Scientist: The target is the ribonuclease VapC from Verrucomicrobiales: MKDLVLVDSSAWVEAGRVGGSPDIIARVEGLISSGLAAMTEPVWMELYQGIRGKREEARLEVTRSLCVWLECDAACWQEAARTARICLRSGANVPFGDVLVHACARRHGVELLEKDRHFAMIAAALRK

The starting design is a 63-residue minibinder: EEAEEEIREAFRRIREAGEDEEAMDELMLELVKKMRSNGIRSEELEEFREFLRKWWLFMLRRR

Backbone model:
């Protein structure tokens, strides 16, 4: 489990962007090449809602087939609920989707690769 | 056996699509969904997955 890396939608988007971060691109390429990239339902849904044509759909479906699937199960939802409550009480304005992705990574015991400042906000809220 | 024929047919169709990007996009979508539903054995599927990785990296580099 520690070898797998859950790749957030922000990292997938960054890796595909013209002029994207070389570090993110290299990490994602390495994870796909080694079979260690992971996907989960909230990340999939966010990516799928953004496809604009058959080429993007094909690329996304291939991406899904190359990833290890980590289920967003009841334990992930419970962890997300606890985390969301902590964020709200600390004044951290974080999208629900990011809270859920963070919780999935924690519950599955995997690293989260992302390019979204909200994850640092979640981590800060949980330290308090 | 049936999985082997499906993989051979998939590669034949990939060769036929060649550089036709629209045809290749449609083919990739069809093949990935078909392979997901058929439960193909890991040996045959690994060769196909290796092709998918190469295709994925090629598409990434064109962005």
């Amino acid at each position: 489990m520690k070898d797998l890396v859950l790749v957030d939608s922000s990292a997938w988007v960054e890796a595909g962007r013209v002029g994207g971060s070389p570090d993110i691109i290299a990490r994602v390429e390495g994870l796909i090449s080694s079979g260690l990239a992971a996907m989960t339902e909230p990340v999939w849904m966010e990516l799928y809602q953004g496809i604009r044509g058959k080429r993007e759909e094909a690329r996304l479906e291939v991406t899904r087939s190359l990833c290890v699937w980590l289920e967003c199960d009841a334990a992930c939802w419970q962890e997300a609920a606890r985390t969301a409550r902590i964020c709200l009480r600390s004044g951290a304005n974080v999208p629900f989707g990011d809270v859920l992705v963070h919780a999935c990574a924690r519950r599955h015991g995997v690293e989260l690769l992302e390019k979204d400042r909200h994850f640092a906000m979640i981590a800060a809220a949980l330290r308090k | 056996e049936e999985a082997e024929e499906e993989i051979r047919e998939a590669f034949r169709r990939i060769r036929e699509a060649g550089e036709d990007e629209e045809a290749m996009d449609e083919l990739m979508l069809e093949l990935v969904k078909k392979m997901r539903s058929n439960g193909i054995r890991s040996e045959e599927l690994e060769e196909f997955r290796e092709f998918l990785r190469k295709w994925w990296l090629f598409m990434l580099r064109r962005r």

Where do they meet?

Colleague: Mainly along target helices. The binder's second helix faces the target's charged R55, E57 and E61. Its third helix lays W55 against target A58, R59 and V62, and sets W56 among target W12, V28, I32, V62, T63 and L66. Every structure and binding effect discussed here is a computational prediction, not a measurement.

Scientist: How does a design with M to Q at position 28, R to L at 53 and R to F at 63 compare with the start?

Colleague: It probably falls far short, with no reliable bound structure. Originally, binder R53 packs against target I32, S33 and L66 and hydrogen-bonds to the I32 backbone, a bond leucine's side chain cannot make. That may matter, but binder M28, grazing target V62, and R63, against target R59, change too.

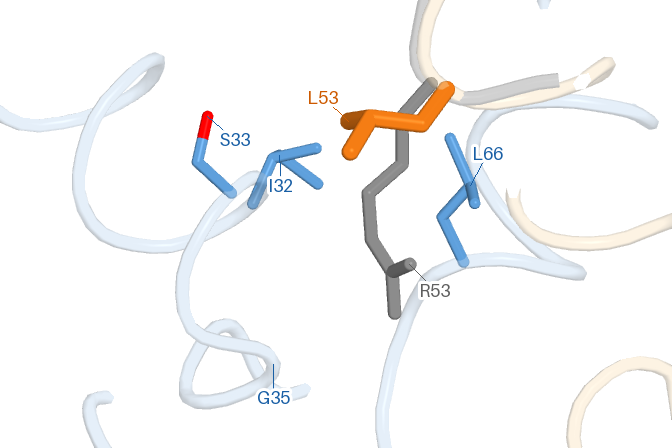
R to L at position 53 near target I32, S33, G35 and L66, with the old side chain gray, the new orange and the target residues blue. These views use one predicted model apiece and draw its polar contacts as dashes; the discussion ignores those that don't recur across predictions.

Scientist: Do W to F at position 56 and L to F at 60 make a weaker or stronger partner?

Colleague: Much weaker, the prediction suggests, and no clear placement emerges. Phenylalanine is smaller than binder W56 and lacks the ring NH for its hydrogen bond to target T63. It may fit that hydrophobic patch poorly, though replacing binder L60 beside target E29 could contribute.

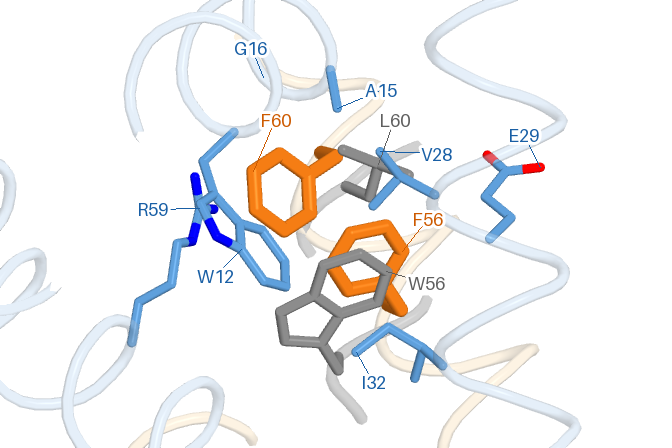
W to F at position 56 and L to F at 60, with target W12, A15, G16, V28, E29, I32 and R59.

Scientist: Could M to F at position 35 and M to E at 59 boost binding?

Colleague: Yes, predicted binding improves, making this the best design so far. Binder M59 only rests against target R55 and R59, whereas E59 keeps the R59 contact and forms a salt bridge with R55. An acid plausibly suits these positive neighbours. Binder position 35 has no lasting target contact either way, but could act indirectly.

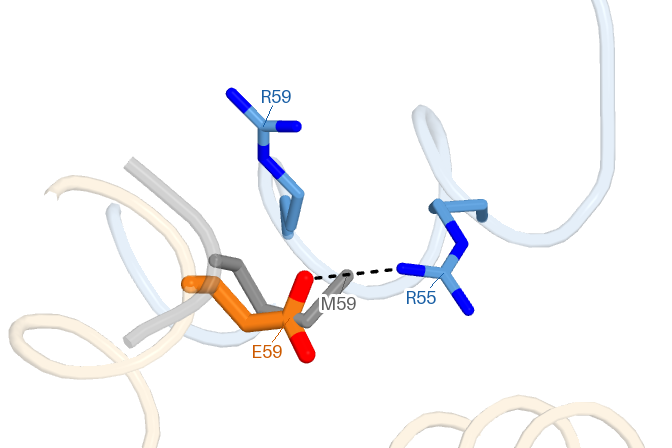
M to E at position 59, with target R55 and R59.

Scientist: Building on that, rate D to S at position 25, L to F at 57 and L to M at 60: helpful, harmful or neutral?

Colleague: Helpful, as modelled, and all are kept. Binder position 25 trades a salt bridge with target R55 for packing against K54. Binder F57 still lies against target E29, while M60 leaves it and brushes target A15 and G16. Binder E21 and E59 still pair with target R55, perhaps making the aspartate dispensable.

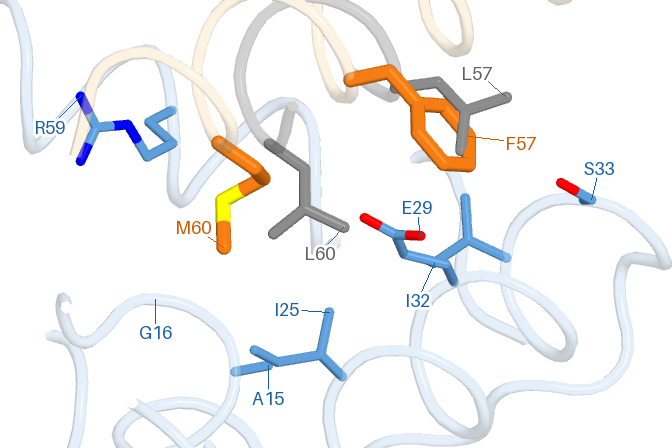
L to M at position 60 and L to F at 57, with target A15, G16, I25, E29, I32, S33 and R59.

Scientist: How do R to Q at position 49, F to N at 57 and R to Y at 63 compare with the best design so far?

Colleague: They probably underperform it. Binder Q49 loses arginine's hydrogen bond to the target S65 backbone, and N57 scarcely reaches target E29. Binder Y63 skims target V18 and removes a positive charge near target R55 and R59, but that relief apparently cannot cover the losses.

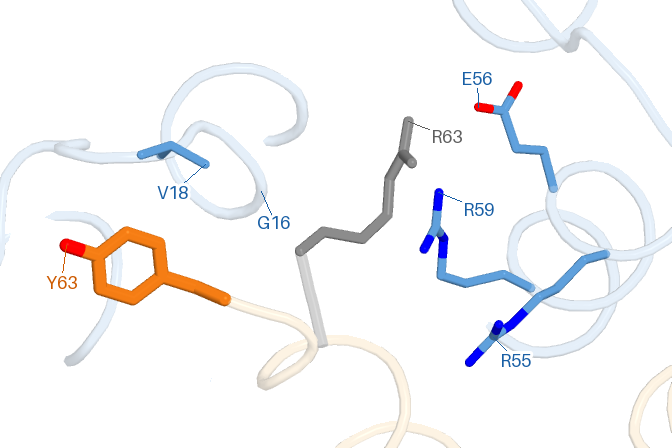
R to Y at position 63, with target G16, V18, R55, E56 and R59.

Scientist: Is the binder weaker or stronger with R to W at position 36, W to V at 56 and R to K at 63?

Colleague: Weaker, by prediction. Binder W36 rests on target S65 but gives up arginine's salt bridge and backbone hydrogen bond to E61. Binder V56 keeps much of the hydrophobic contact without bonding to target T63, and K63 meets target V18. Binder E21 also loses target R55, so missing polar links may be responsible.

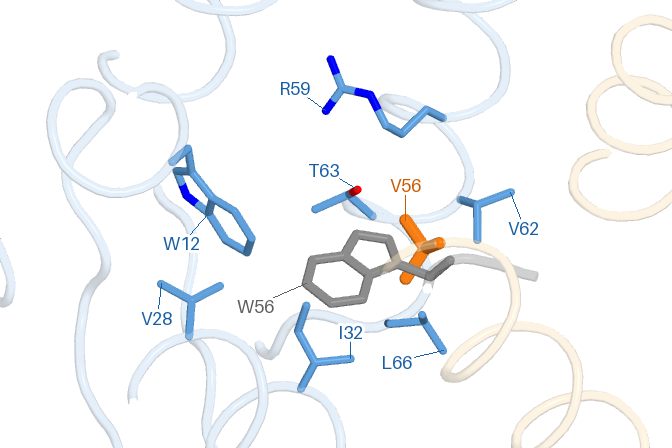
W to V at position 56, with target W12, V28, I32, R59, V62, T63 and L66.

Scientist: Could E to L at position 21 and R to S at 62 strengthen binding?

Colleague: No, they are expected to reduce it sharply. Binder L21 cannot make glutamate's salt bridge and hardly contacts target R55. Binder S62 removes a like charge near that arginine, which ought to be favorable, so the lost bridge is the likelier cause.

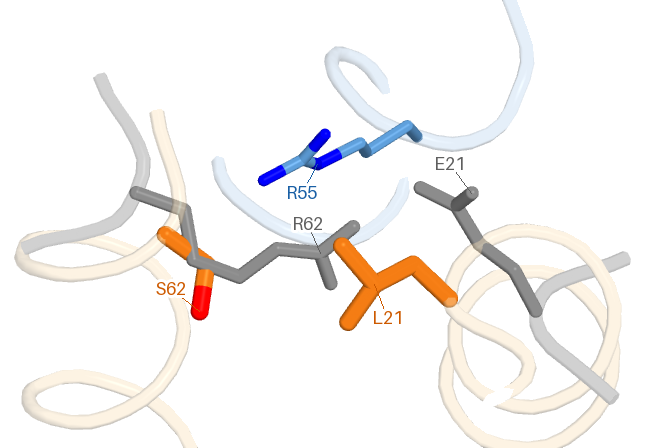
E to L at position 21 and R to S at 62, with target R55.

Scientist: How would you rate E to M at position 1 with I to F at 40?

Colleague: The pair is predicted to help and joins the best design so far. Neither binder loop position holds a target contact before or after, and binder R49 loses its hydrogen bond to the target S65 backbone. The contacts don't explain this gain.

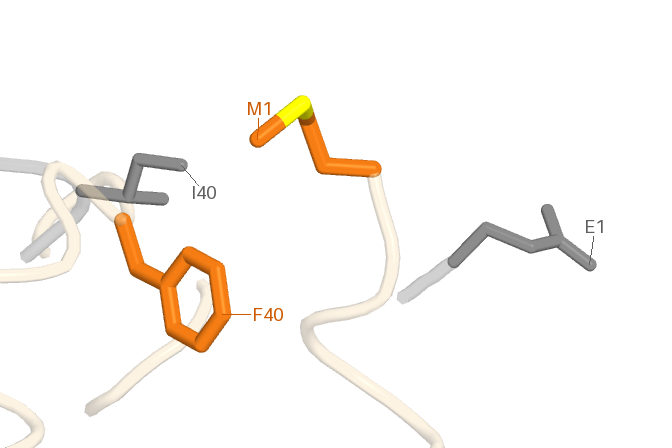
E to M at position 1 and I to F at 40, with the old binder laid onto the new pose and no target residue close enough to draw.

Scientist: Against that design, evaluate E to L at position 21 with W to Y at 55.

Colleague: It probably does far worse. Binder L21 again forfeits the salt bridge with target R55. The smaller ring of binder Y55 still covers target A58 and V62 but no longer R59, and binder R61 loses its bridge to target E29. Either change could be costly.

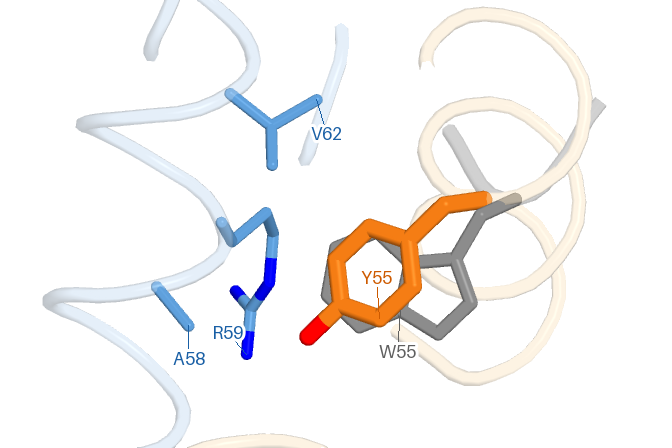
W to Y at position 55, with target A58, R59 and V62.

Scientist: Do L to F at position 52 and R to N at 63 give a weaker or stronger partner?

Colleague: Far weaker, as computed, with no dependable pose. Binder L52 sits against target V62 and L66, where a bulkier ring may not fit. The other change replaces binder R63, which lies against target G16, so crowding is only one possibility.

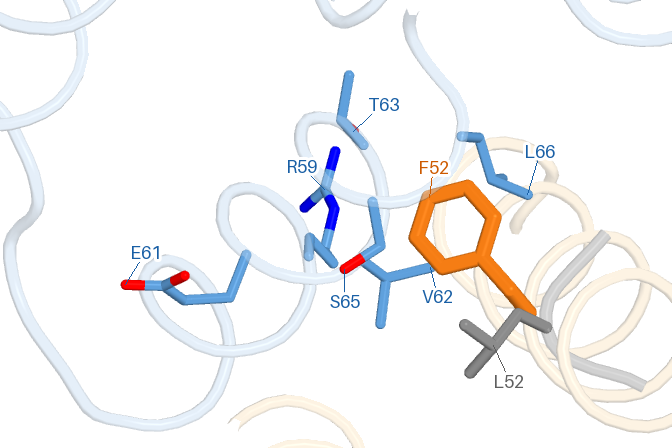
L to F at position 52, laid onto the earlier design's pose, with target R59, E61, V62, T63, S65 and L66.

Scientist: Could R to W at position 36 and W to M at 55 improve binding?

Colleague: No, predicted binding drops steeply. Binder R36 pairs with target E61 and hydrogen-bonds to S65, whereas W36 merely grazes S65. Binder M55 holds none of tryptophan's contacts with target A58, R59 and V62, suggesting that a flexible chain cannot stand in for the broad ring.

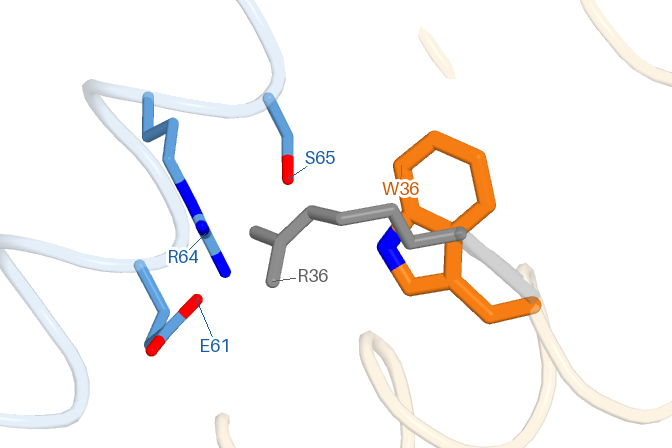
R to W at position 36, with target E61, R64 and S65.

Scientist: Rate E to S at position 2, K to L at 34 and W to Y at 55.

Colleague: They are predicted to hurt badly, leaving the binder's placement uncertain. Binder E2 and K34 have no regular target contact, so suspicion falls on replacing W55 over target A58, R59 and V62. Indirect effects of the other changes remain possible.

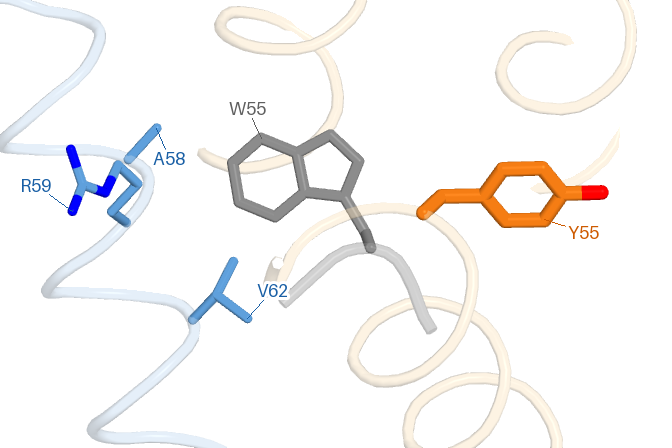
W to Y at position 55, laid onto the earlier design's pose, with target A58, R59 and V62.

Scientist: How does V to G at position 32 with R to K at 62 compare with the best design so far?

Colleague: It probably trails by a wide margin. Binder V32 packs against target E61 and V62, while glycine only skims E61 and S65 and may also loosen the helix. Binder K62 touches target R55 but keeps a like charge beside it, and binder K33 loses its bridge to target E57.

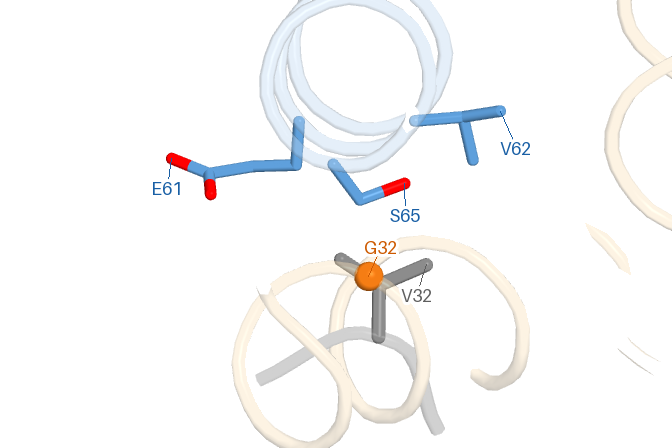
V to G at position 32, with target E61, V62 and S65.

Scientist: Weaker or stronger with S to A at position 25, L to R at 45 and R to S at 62?

Colleague: Much weaker, in the prediction. Binder A25 keeps the contact with target K54, position 45 stays off the interface, and S62 removes a like charge near target R55. Binder R36 does lose target R64 and S65, but the contacts explain little. Perhaps arginine at 45 disturbs the binder's own packing.

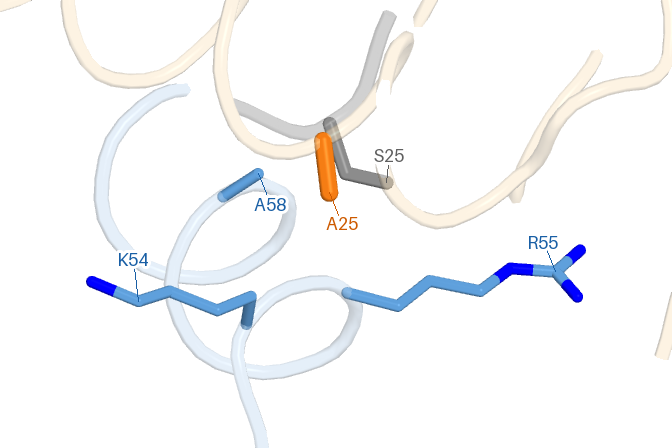
S to A at position 25, with target K54, R55 and A58.

Scientist: Could V to Y at position 32 and R to S at 63 boost binding?

Colleague: No, a large loss is expected, and no trustworthy pose emerges. Tyrosine may be too big for the space binder V32 fills against target E61 and V62. Replacing binder R63 beside target G16 could add to the cost.

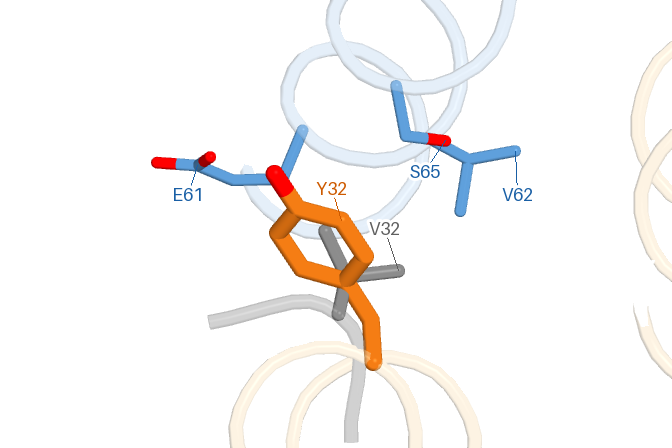
V to Y at position 32, with target E61, V62 and S65.

Scientist: Are F to A at position 57 and E to D at 59 helpful, harmful or neutral?

Colleague: Very harmful, as modelled, with the bound arrangement unresolved. Both shorten binder side chains. Alanine may lose the packing of F57 against target E29, and aspartate, though still negative, may not reach target R55 as E59 does.

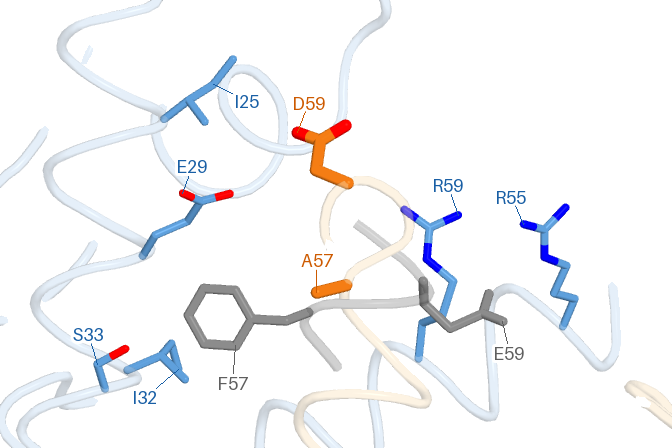
E to D at position 59 and F to A at 57, laid onto the earlier design's pose, with target I25, E29, I32, S33, R55 and R59.

Scientist: Evaluate V to H at position 32 with R to Y at 49.

Colleague: It probably falls far below the best design so far. Binder H32 gains hydrogen bonds to target E61 and S65, and Y49 settles on target S65, where arginine only brushes L66. However, position 32 loses target V62, and binder K33 loses target E57 and E61. New hydrogen bonds apparently need not repay lost packing and charge pairing.

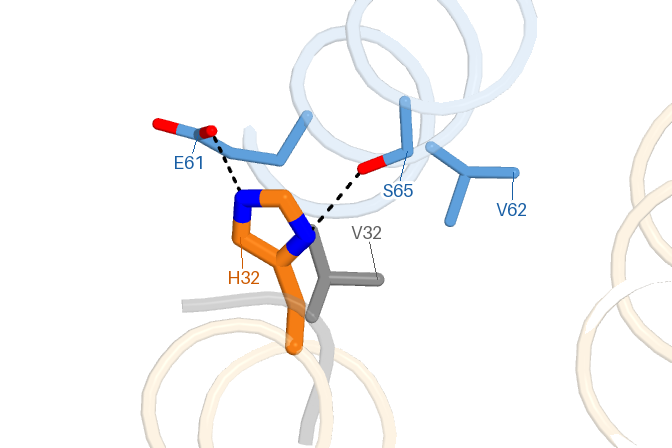
V to H at position 32, with target E61, V62 and S65.

Scientist: Is a design with L to K at position 29 and R to K at 49 a weaker or stronger partner?

Colleague: Far weaker, the prediction indicates. Binder K29 keeps leucine's contacts with target E57 and A58 and adds a salt bridge to E57, but loses E61. Binder position 49 remains peripheral. Partly burying a charge in leucine's place may cost more than the bridge returns.

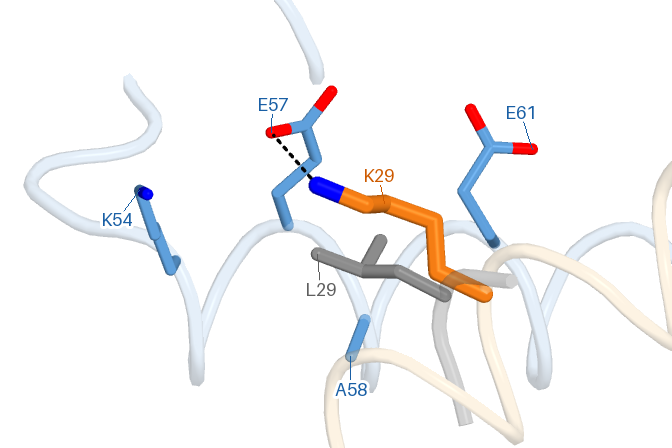
L to K at position 29, with target K54, E57, A58 and E61.

Scientist: Which design is best overall?

Colleague: The one combining E to M at position 1, D to S at 25, M to F at 35, I to F at 40, L to F at 57, M to E at 59 and L to M at 60. It is predicted to do far better than the start, with a confidently modelled interface: MEAEEEIREAFRRIREAGEDEEAMSELMLELVKKFRSNGFRSEELEEFREFLRKWWFFEMRRR

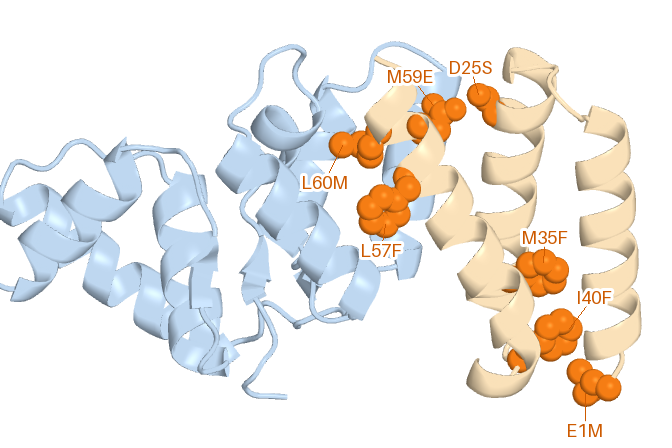
The final complex, with the target pale blue, the binder pale orange and side chains that differ from the start as orange spheres.

Scientist: So what does this target want from a binder?

Colleague: The predictions favor a hydrophobic centre bordered by matching charges, although the changes come in groups, so each position's preference is an inference. At the centre, they favor tryptophan at binder position 55, spanning target A58, R59 and V62, and at 56, filling the patch around target I32 and L66 while bonding to T63. Beside these, moderate aliphatic side chains seem to suit binder positions 29, 32 and 52.

Around the edge, they favor glutamates at binder positions 21 and 59 for target R55, and positive K33, R36 and R61 for target E57, E61 and E29 respectively. A large hydrophobic residue at binder position 57 adds packing against target E29.

They disfavor designs that shrink either tryptophan, put glycine or a ring at 32, enlarge 52, place lysine at 29, or give up the salt bridges made by binder E21 and R36.